The target is Protein ApaG: MDVSQPRIQIQVHTKYVEEQSNPELARYIFAYIITIKNHSSESVQLLSRRWLITDANGKQISVEGDGVVGQQPFIDAGDEYTYSSGTALDTPVGVMQGQYIMHDAQGKEFVVEIEPFRLAVPNILN

The starting nanobody, numbered sequentially rather than by an antibody scheme: QVQLVESGGGLVQPGGSLRLSCAASGFTSDILLMGWYRQAPGKQRELVARFIVDGSIDYADSVKGRFTISGDNAKNTVYLQMNSLKPEDTAVYYCNAMKVPWDVNSPGRHYWGQGTQVTVSS

Folding the sequences together gives this model.
Amino acid sequence: MDVSQPRIQIQVHTKYVEEQSNPELARYIFAYIITIKNHSSESVQLLSRRWLITDANGKQISVEGDGVVGQQPFIDAGDEYTYSSGTALDTPVGVMQGQYIMHDAQGKEFVVEIEPFRLAVPNILN
Amino acid sequence: QVQLVESGGGLVQPGGSLRLSCAASGFTSDILLMGWYRQAPGKQRELVARFIVDGSIDYADSVKGRFTISGDNAKNTVYLQMNSLKPEDTAVYYCNAMKVPWDVNSPGRHYWGQGTQVTVSS
Repeated sequence: MDVSQPRIQIQVHTKYVEEQSNPELARYIFAYIITIKNHSSESVQLLSRRWLITDANGKQISVEGDGVVGQQPFIDAGDEYTYSSGTALDTPVGVMQGQYIMHDAQGKEFVVEIEPFRLAVPNILN
Repeated sequence: QVQLVESGGGLVQPGGSLRLSCAASGFTSDILLMGWYRQAPGKQRELVARFIVDGSIDYADSVKGRFTISGDNAKNTVYLQMNSLKPEDTAVYYCNAMKVPWDVNSPGRHYWGQGTQVTVSS
């Protein structure tokens, strides 16, 4: 017996947060906006996330935790969930990637990969 | 402290047009997204259109080609031009925004207006 994995789409947008950053102290703050779209016919639940964050010097930080922004949302069939959060880099460019751990409608765990996305200070002059 | 104020709703015949506007005030940090959701009686709230801070625009499939979101994040105002209106577009339309959280441990918050009624009927 095989249970097909629900189709989940991840959409990511980013923003450099200049007012919370301090380049003189090598602190670059980025917000990211993630939309999780449930294209399946049944409800799913987000349980936890795993992040790998790599800066321009190759330094890597792993982050894991229950939920996102303090929530373990149910996302109904055909619906979506949008949230924002942030991270700090030591460099003006880096990459973020990871996984969501989810439950399908029967409570079976499955993993949704999050494609690597770039965090970068925009080029103000060009 | 953030306030979202919608205007432009009303009664219109099928095939007609309406323009909604939403003015945001009280923001202490940049807006990450701003746009419109709608809720018809007995149905779940659904996305209509939103402007994302990176310049991207999302439209629901049911409104593509008929509705246009516009605005200027410097003015904290978005508009929804609704053309070729259909009875199924009847709903309360809510303005929605999300701003940059003040630190990495603060949850991002969705802000909502009170809604404006759009009714498409002969």

All structures and binding effects here come from computational predictions, not measurements.

## Mutant 1: M98L

Q: What does M98L, in the nanobody's CDR3 loop, do to binding?

A: Predicted binding is essentially unchanged, so the starting design remains the parent, the design on which mutants are built. Met98 rests against the target's Tyr83 and Ser84, while the shorter, branched leucine keeps only Ser84. Elsewhere, binder Arg50 gains a hydrogen bond to target Thr82 and binder Pro101 meets target Ser85, which may offset the loss.

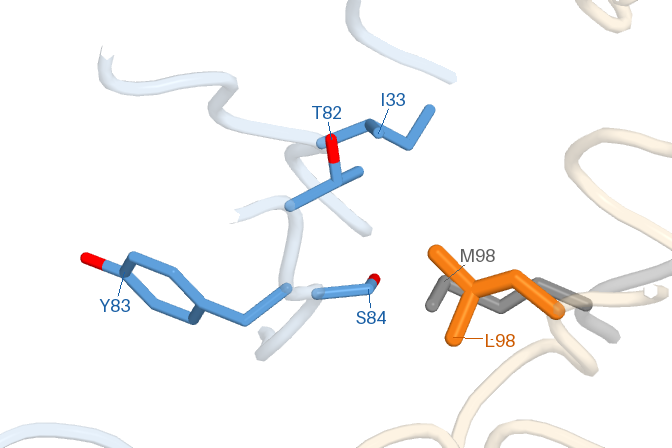
M98L near target Ile33, Thr82, Tyr83 and Ser84, with the old side chain gray, the new one orange and target residues blue. These views use one predicted model apiece and draw its polar contacts as dashes; the text goes by what most predictions agree on, which may be fewer bonds.

## Mutant 2: R50Y

Q: How does R50Y, which puts an aromatic ring in CDR2, fare?

A: It is predicted to bind about as well as the parent and is not kept. Arg50 forms a hydrogen bond with target Thr35 and a salt bridge with Glu80. Tyrosine gives these up to lie against target Ile33, and the nanobody sits differently. Hydrophobic contact in the new pose may compensate for the missing polar bonds.

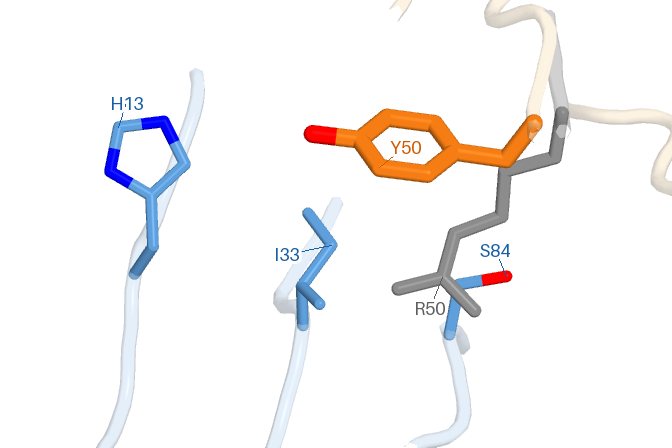
R50Y with target His13, Ile33 and Ser84, the old binder superimposed on the new pose.

## Mutant 3: D30N and L32V

Q: What happens when CDR1 takes D30N and L32V together?

A: Predicted binding is greatly reduced, and both are dropped. In the parent, Asp30 forms a salt bridge with target Lys15, though it also lies near the negative Glu19. Binder Leu32 touches target Lys15 and Ile33. The mutant yields no reliable pose to inspect. Removing the charge, shortening the hydrophobic side chain or both could be responsible.

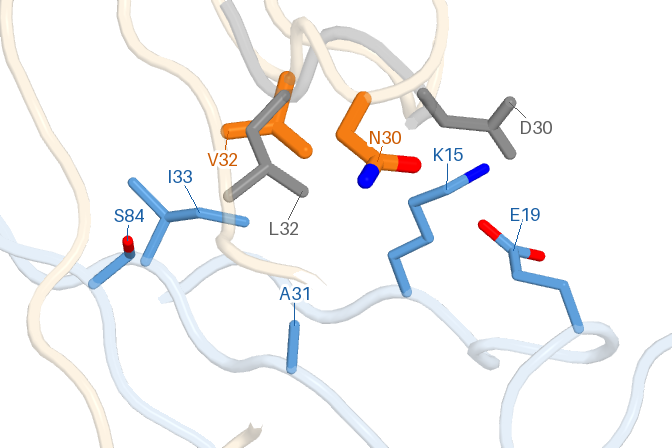
D30N and L32V with target Lys15, Glu19, Ala31 and Ile33.

## Mutant 4: V104T

Q: V104T swaps a methyl for a hydroxyl in CDR3. What follows?

A: The mutant is predicted to bind more weakly, so valine stays. Val104 lies against target Gly86 and Thr87. Threonine contacts Ile29 and Gly86 instead, with a backbone hydrogen bond to Gly86. That bond may not repay the loss of Thr87 or the cost of partly shielding a hydroxyl from water.

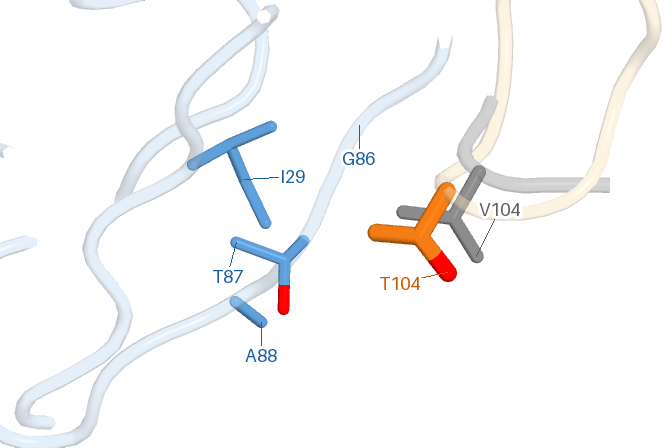
V104T beside target Ile29, Gly86, Thr87 and Ala88.

## Mutant 5: L33Q

Q: What is the effect of the polar substitution L33Q in CDR1?

A: It is predicted to destabilize the complex and is discarded. Both residues only graze target Ile33 and Thr82. However, binder Arg50 loses its salt bridge to target Glu80, and binder Gln44 its hydrogen bond to target Asp76. The leucine may therefore help position other parts of the binding surface.

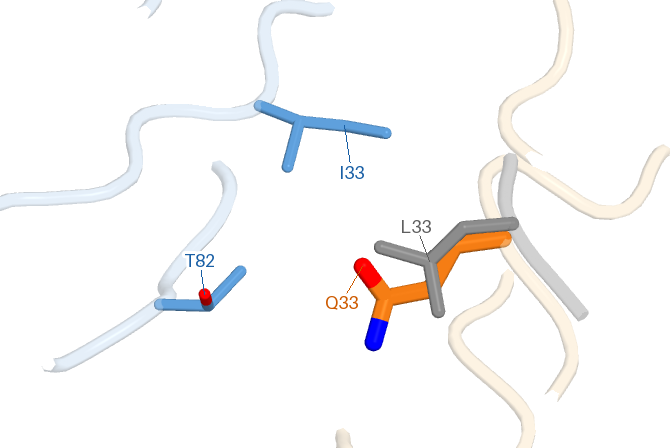
L33Q near target Ile33 and Thr82.

## Mutant 6: V53I

Q: V53I adds a single carbon to CDR2. How does the complex respond?

A: Predicted binding falls sharply, and the parent stands. Either side chain contacts target Lys15, but with isoleucine present, binder Asp30 no longer rests against that lysine. The extra bulk may disturb a close fit around Lys15, although the visible change is small for so large an effect.

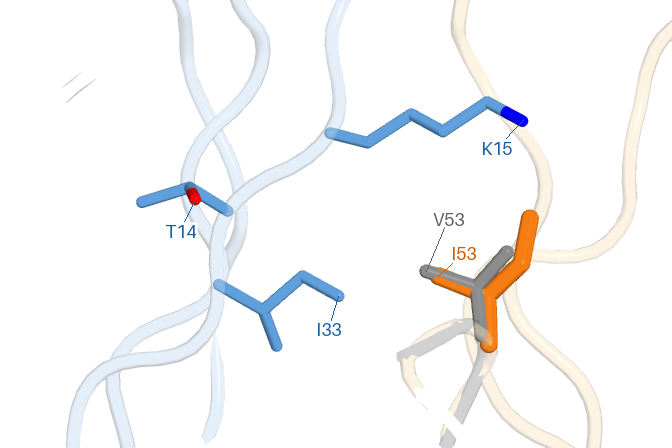
V53I with target Thr14, Lys15 and Ile33.

## Mutant 7: D58P

Q: What comes of placing a proline in CDR2 with D58P?

A: Weaker binding is predicted, so the mutation is left behind. Asp58 only brushes target Gln11, and proline makes no consistent contact. So faint an interaction explains little. The cause may lie within the nanobody, where the polar aspartate could support the local structure.

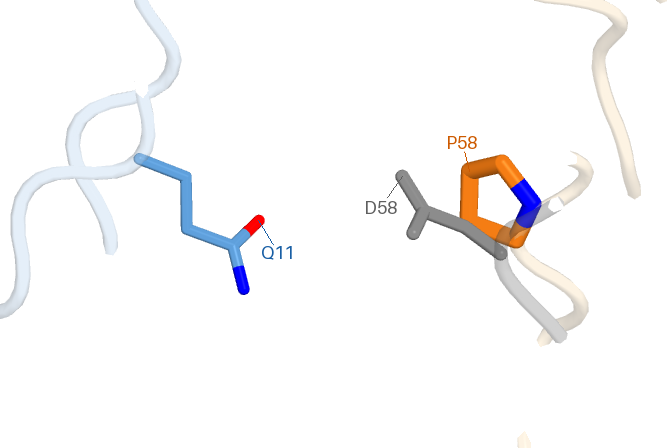
D58P and target Gln11.

## Mutant 8: S29P

Q: And a proline in CDR1, through S29P?

A: Predicted binding is reduced, and serine is retained. Both residues sit at the fringe of the interface, just reaching target Glu19, so the contacts offer no explanation. Proline restricts the backbone and removes its amide hydrogen, which might not suit this loop.

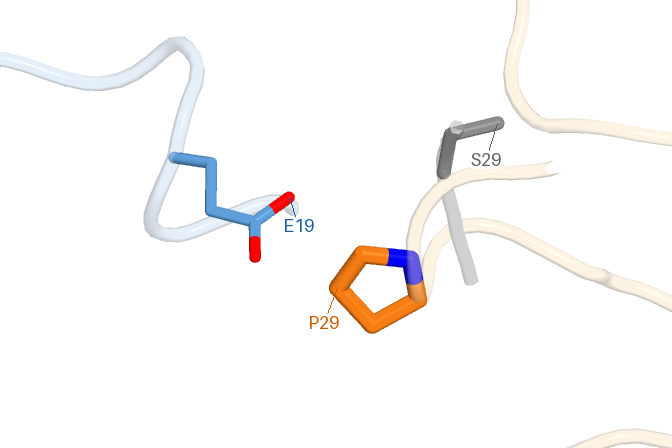
S29P and target Glu19.

## Mutant 9: S56G

Q: What does removing a CDR2 side chain with S56G do?

A: This mutant is predicted to bind more weakly and is set aside. Serine and glycine alike make only marginal contact with target His13. Glycine allows more backbone conformations, so one possibility is that the loop becomes costlier to hold in its bound shape.

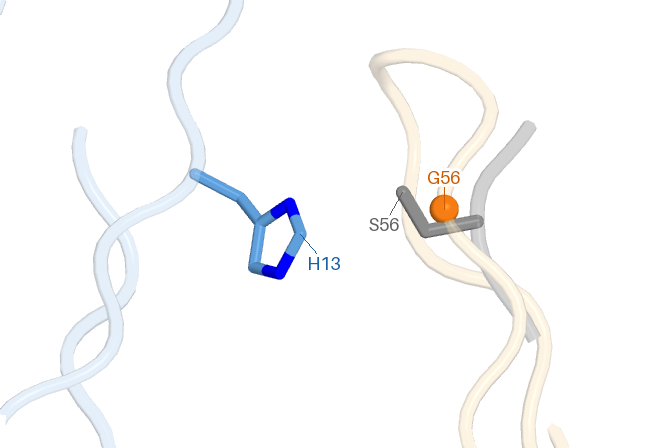
S56G near target His13.

## Mutant 10: I52L

Q: I52L exchanges a CDR2 residue for its isomer. What is the result?

A: The mutation is predicted to destabilize the complex severely, and isoleucine stays. Both side chains lie against target His13, so no lost partner accounts for this. Isoleucine branches closer to the backbone than leucine does, and that shape may fit the histidine ring or brace CDR2 better.

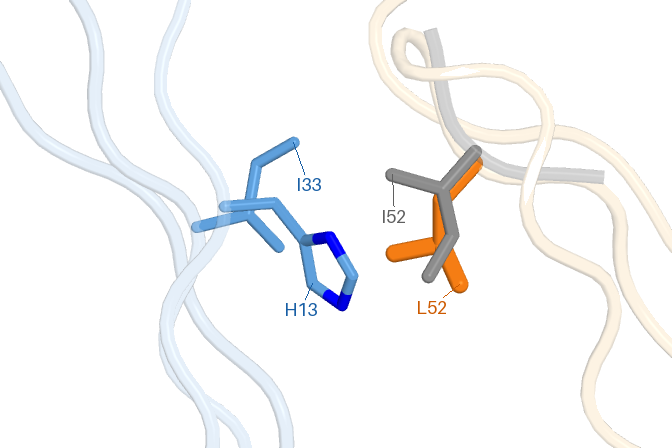
I52L with target His13 and Ile33.

## Mutant 11: P107L

Q: How does replacing a CDR3 proline through P107L affect binding?

A: Predicted binding is improved, and this mutant becomes the parent. Pro107 touches target Val69, while leucine keeps that contact and extends to Gln71 and Tyr83. The longer hydrophobic side chain probably covers surface that the compact proline ring cannot reach.

Binder Met98 also gains contact with target Thr82, and binder Pro101 with target Ser85. A hydrogen bond from binder Arg50 to Thr82 appears too, but it also forms in several mutants with reduced predicted binding, so it is unlikely to explain the gain.

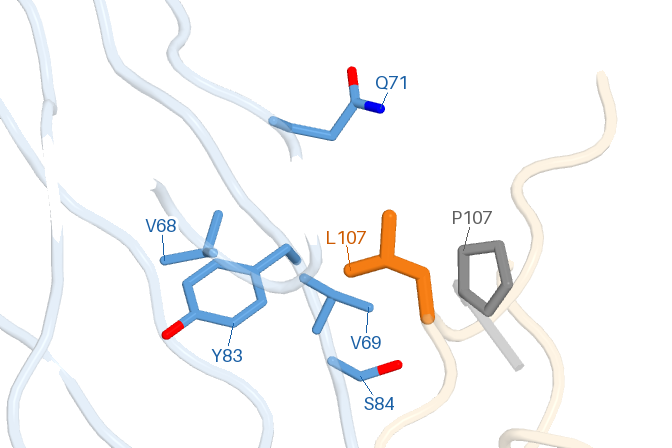
P107L among target Val68, Val69, Gln71, Tyr83 and Ser84.

## Mutant 12: S106G

Q: With Leu107 in place, what does the neighboring mutation S106G do?

A: It leaves predicted binding about the same and is not adopted. The hydrogen bond to target Ser85 comes from the backbone, so glycine preserves it. Nearby changes may cancel out: binder Val104 and Asn105 gain backbone hydrogen bonds to target Gly86 and Ser85, respectively, while binder Gly108 loses one to target Ser84 and binder Pro101 leaves Ser85.

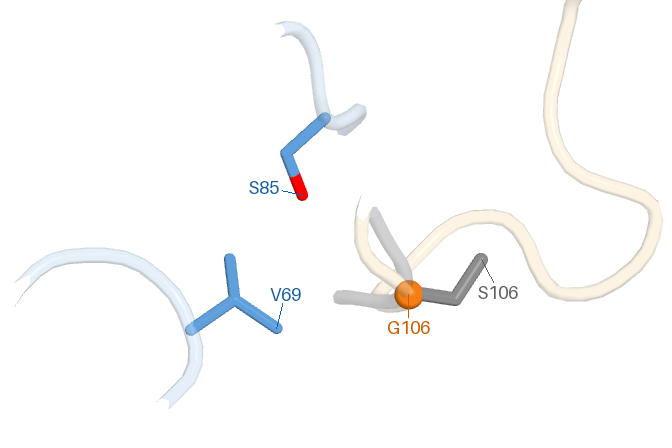
S106G with target Val69 and Ser85.

## Mutant 13: N105G

Q: What about a glycine one position earlier in CDR3, N105G?

A: Predicted binding is unchanged, and so is the parent. Asn105 only skims target Val69, Ser85 and Gly86, and glycine does likewise. The amide side chain appears to contribute little here.

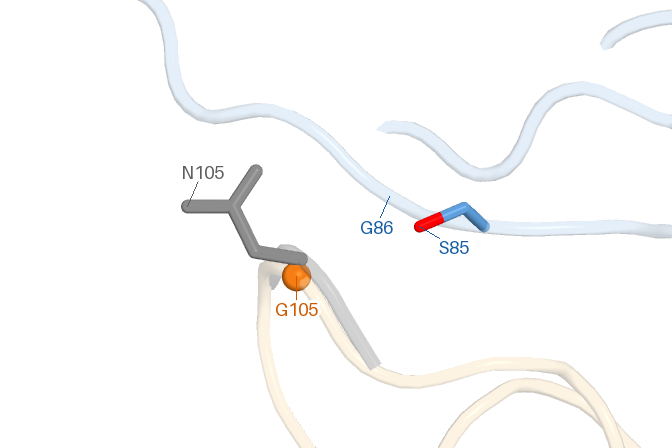
N105G beside target Ser85 and Gly86.

## Mutant 14: D58I

Q: How does a hydrophobic residue fare in CDR2 with D58I?

A: The mutant is predicted to bind far more weakly and is rejected. Like aspartate, isoleucine hardly reaches target Gln11. The losses come elsewhere: hydrogen bonds from binder Gln44 to target Asp76 and from binder Arg50 to target Thr35, and binder Met98's contact with target Thr82. Together with D58P, this suggests that Asp58 supports the interface indirectly, perhaps by helping to orient Arg50.

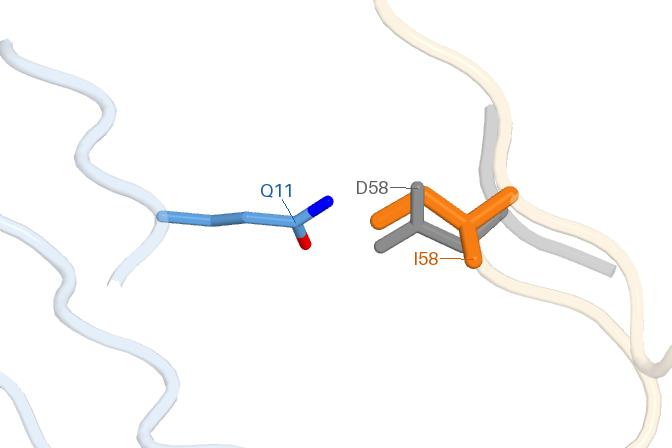
D58I and target Gln11.

## Mutant 15: R50S

Q: What happens when R50S puts a small polar residue in CDR2?

A: Predicted binding is reduced, so arginine remains. In this parent it hydrogen-bonds to target Thr35 and Thr82 and pairs with Glu80. Serine manages only a glancing contact with target Ser84, and the pose changes. Since tyrosine is tolerated in the starting design, the position may need a side chain long enough to reach the target more than it needs a charge.

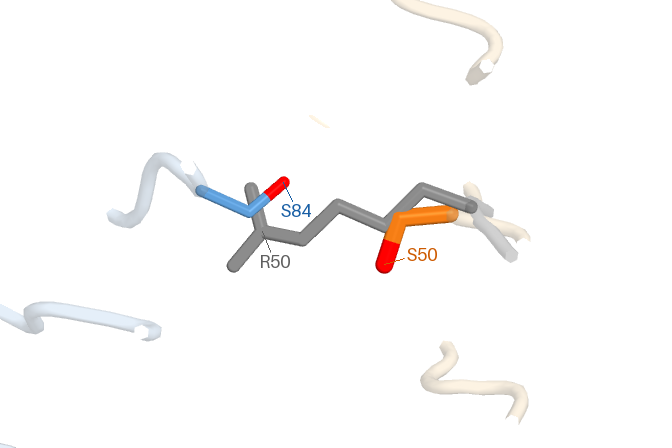
R50S with target Ser84, the old binder superimposed on the new pose.

## Mutant 16: M98L and N105G

Q: What do the CDR3 mutations M98L and N105G do in combination?

A: The pair is predicted to stabilize the complex, and both pass into the new parent. Leu98 keeps methionine's contacts with target Tyr83 and Ser84 but not Thr82, and Gly105 stays at the margin. Binder Asp30 loses its packing and salt bridge with target Lys15.

These contacts do not explain the gain. Each mutation is neutral alone, though M98L was tried singly only before Leu107 arrived. They may cooperate with each other or with Leu107 in shaping the loop, and neither can take sole credit.

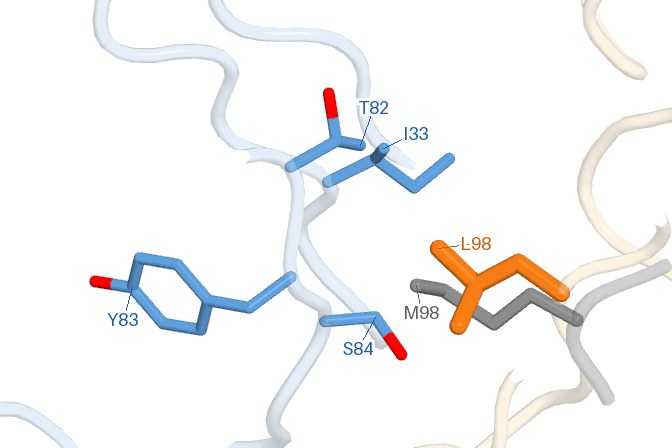
M98L with target Ile33, Thr82, Tyr83 and Ser84.

## Mutant 17: K99T

Q: K99T removes a positive charge from CDR3. What is the outcome?

A: The mutant is predicted to bind more tightly, and the mutation is kept. Lysine and threonine both hydrogen-bond to target Ser84 through their backbone, so the contacts show no cause. Threonine favors extended backbone conformations and may steady this stretch in its bound shape.

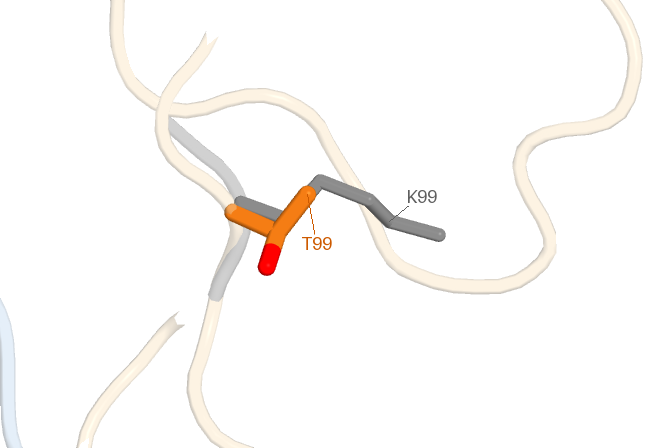
K99T, with no target residue close enough to be drawn.

## What ApaG wants from a binder

The best design carries M98L, K99T, N105G and P107L. It has a confidently modelled interface and is predicted to bind far more tightly than the starting nanobody.

Its sequence: QVQLVESGGGLVQPGGSLRLSCAASGFTSDILLMGWYRQAPGKQRELVARFIVDGSIDYADSVKGRFTISGDNAKNTVYLQMNSLKPEDTAVYYCNALTVPWDVGSLGRHYWGQGTQVTVSS

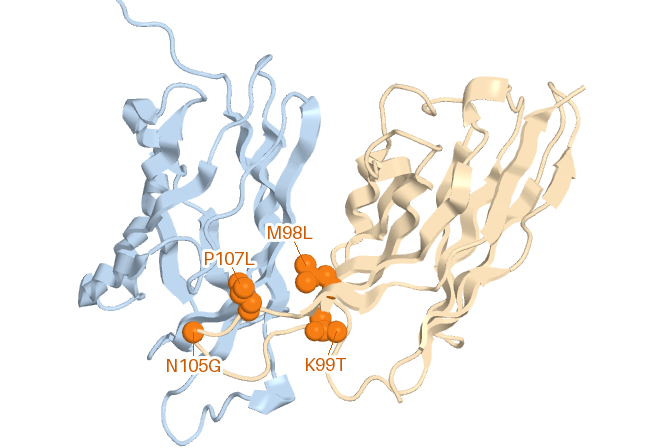
The final complex, with the target pale blue, the binder pale orange and the side chains that differ from the start as orange spheres.

The predictions favor a CDR3 that combines backbone hydrogen bonds with hydrophobic packing. The backbones of binder Thr99, Ser106 and Gly108 bond to the target strand at Ser84 and Ser85, and those of binder Pro101 and Trp102 to target Gln20. Leucine suits binder position 107, where it spans target Val69, Gln71 and Tyr83. Valine is preferred to threonine at 104, threonine to lysine at 99, and Leu98 and Gly105 are favored as a pair.

In CDR2, exact shape appears to matter: isoleucine at 52 against target His13, and valine at 53 against target Lys15. Position 50 favors a long side chain, with arginine reaching target Thr35, Glu80 and Thr82. In CDR1, Asp30 and Leu32 sit against target Lys15, with the salt bridge present in the final model.

The predictions argue against changing those CDR1 residues together, and against assuming that similar side chains are interchangeable at 52 and 53. They also favor keeping binder Ser29, Leu33, Ser56 and Asp58. These hardly touch ApaG, yet every replacement tried reduces predicted binding.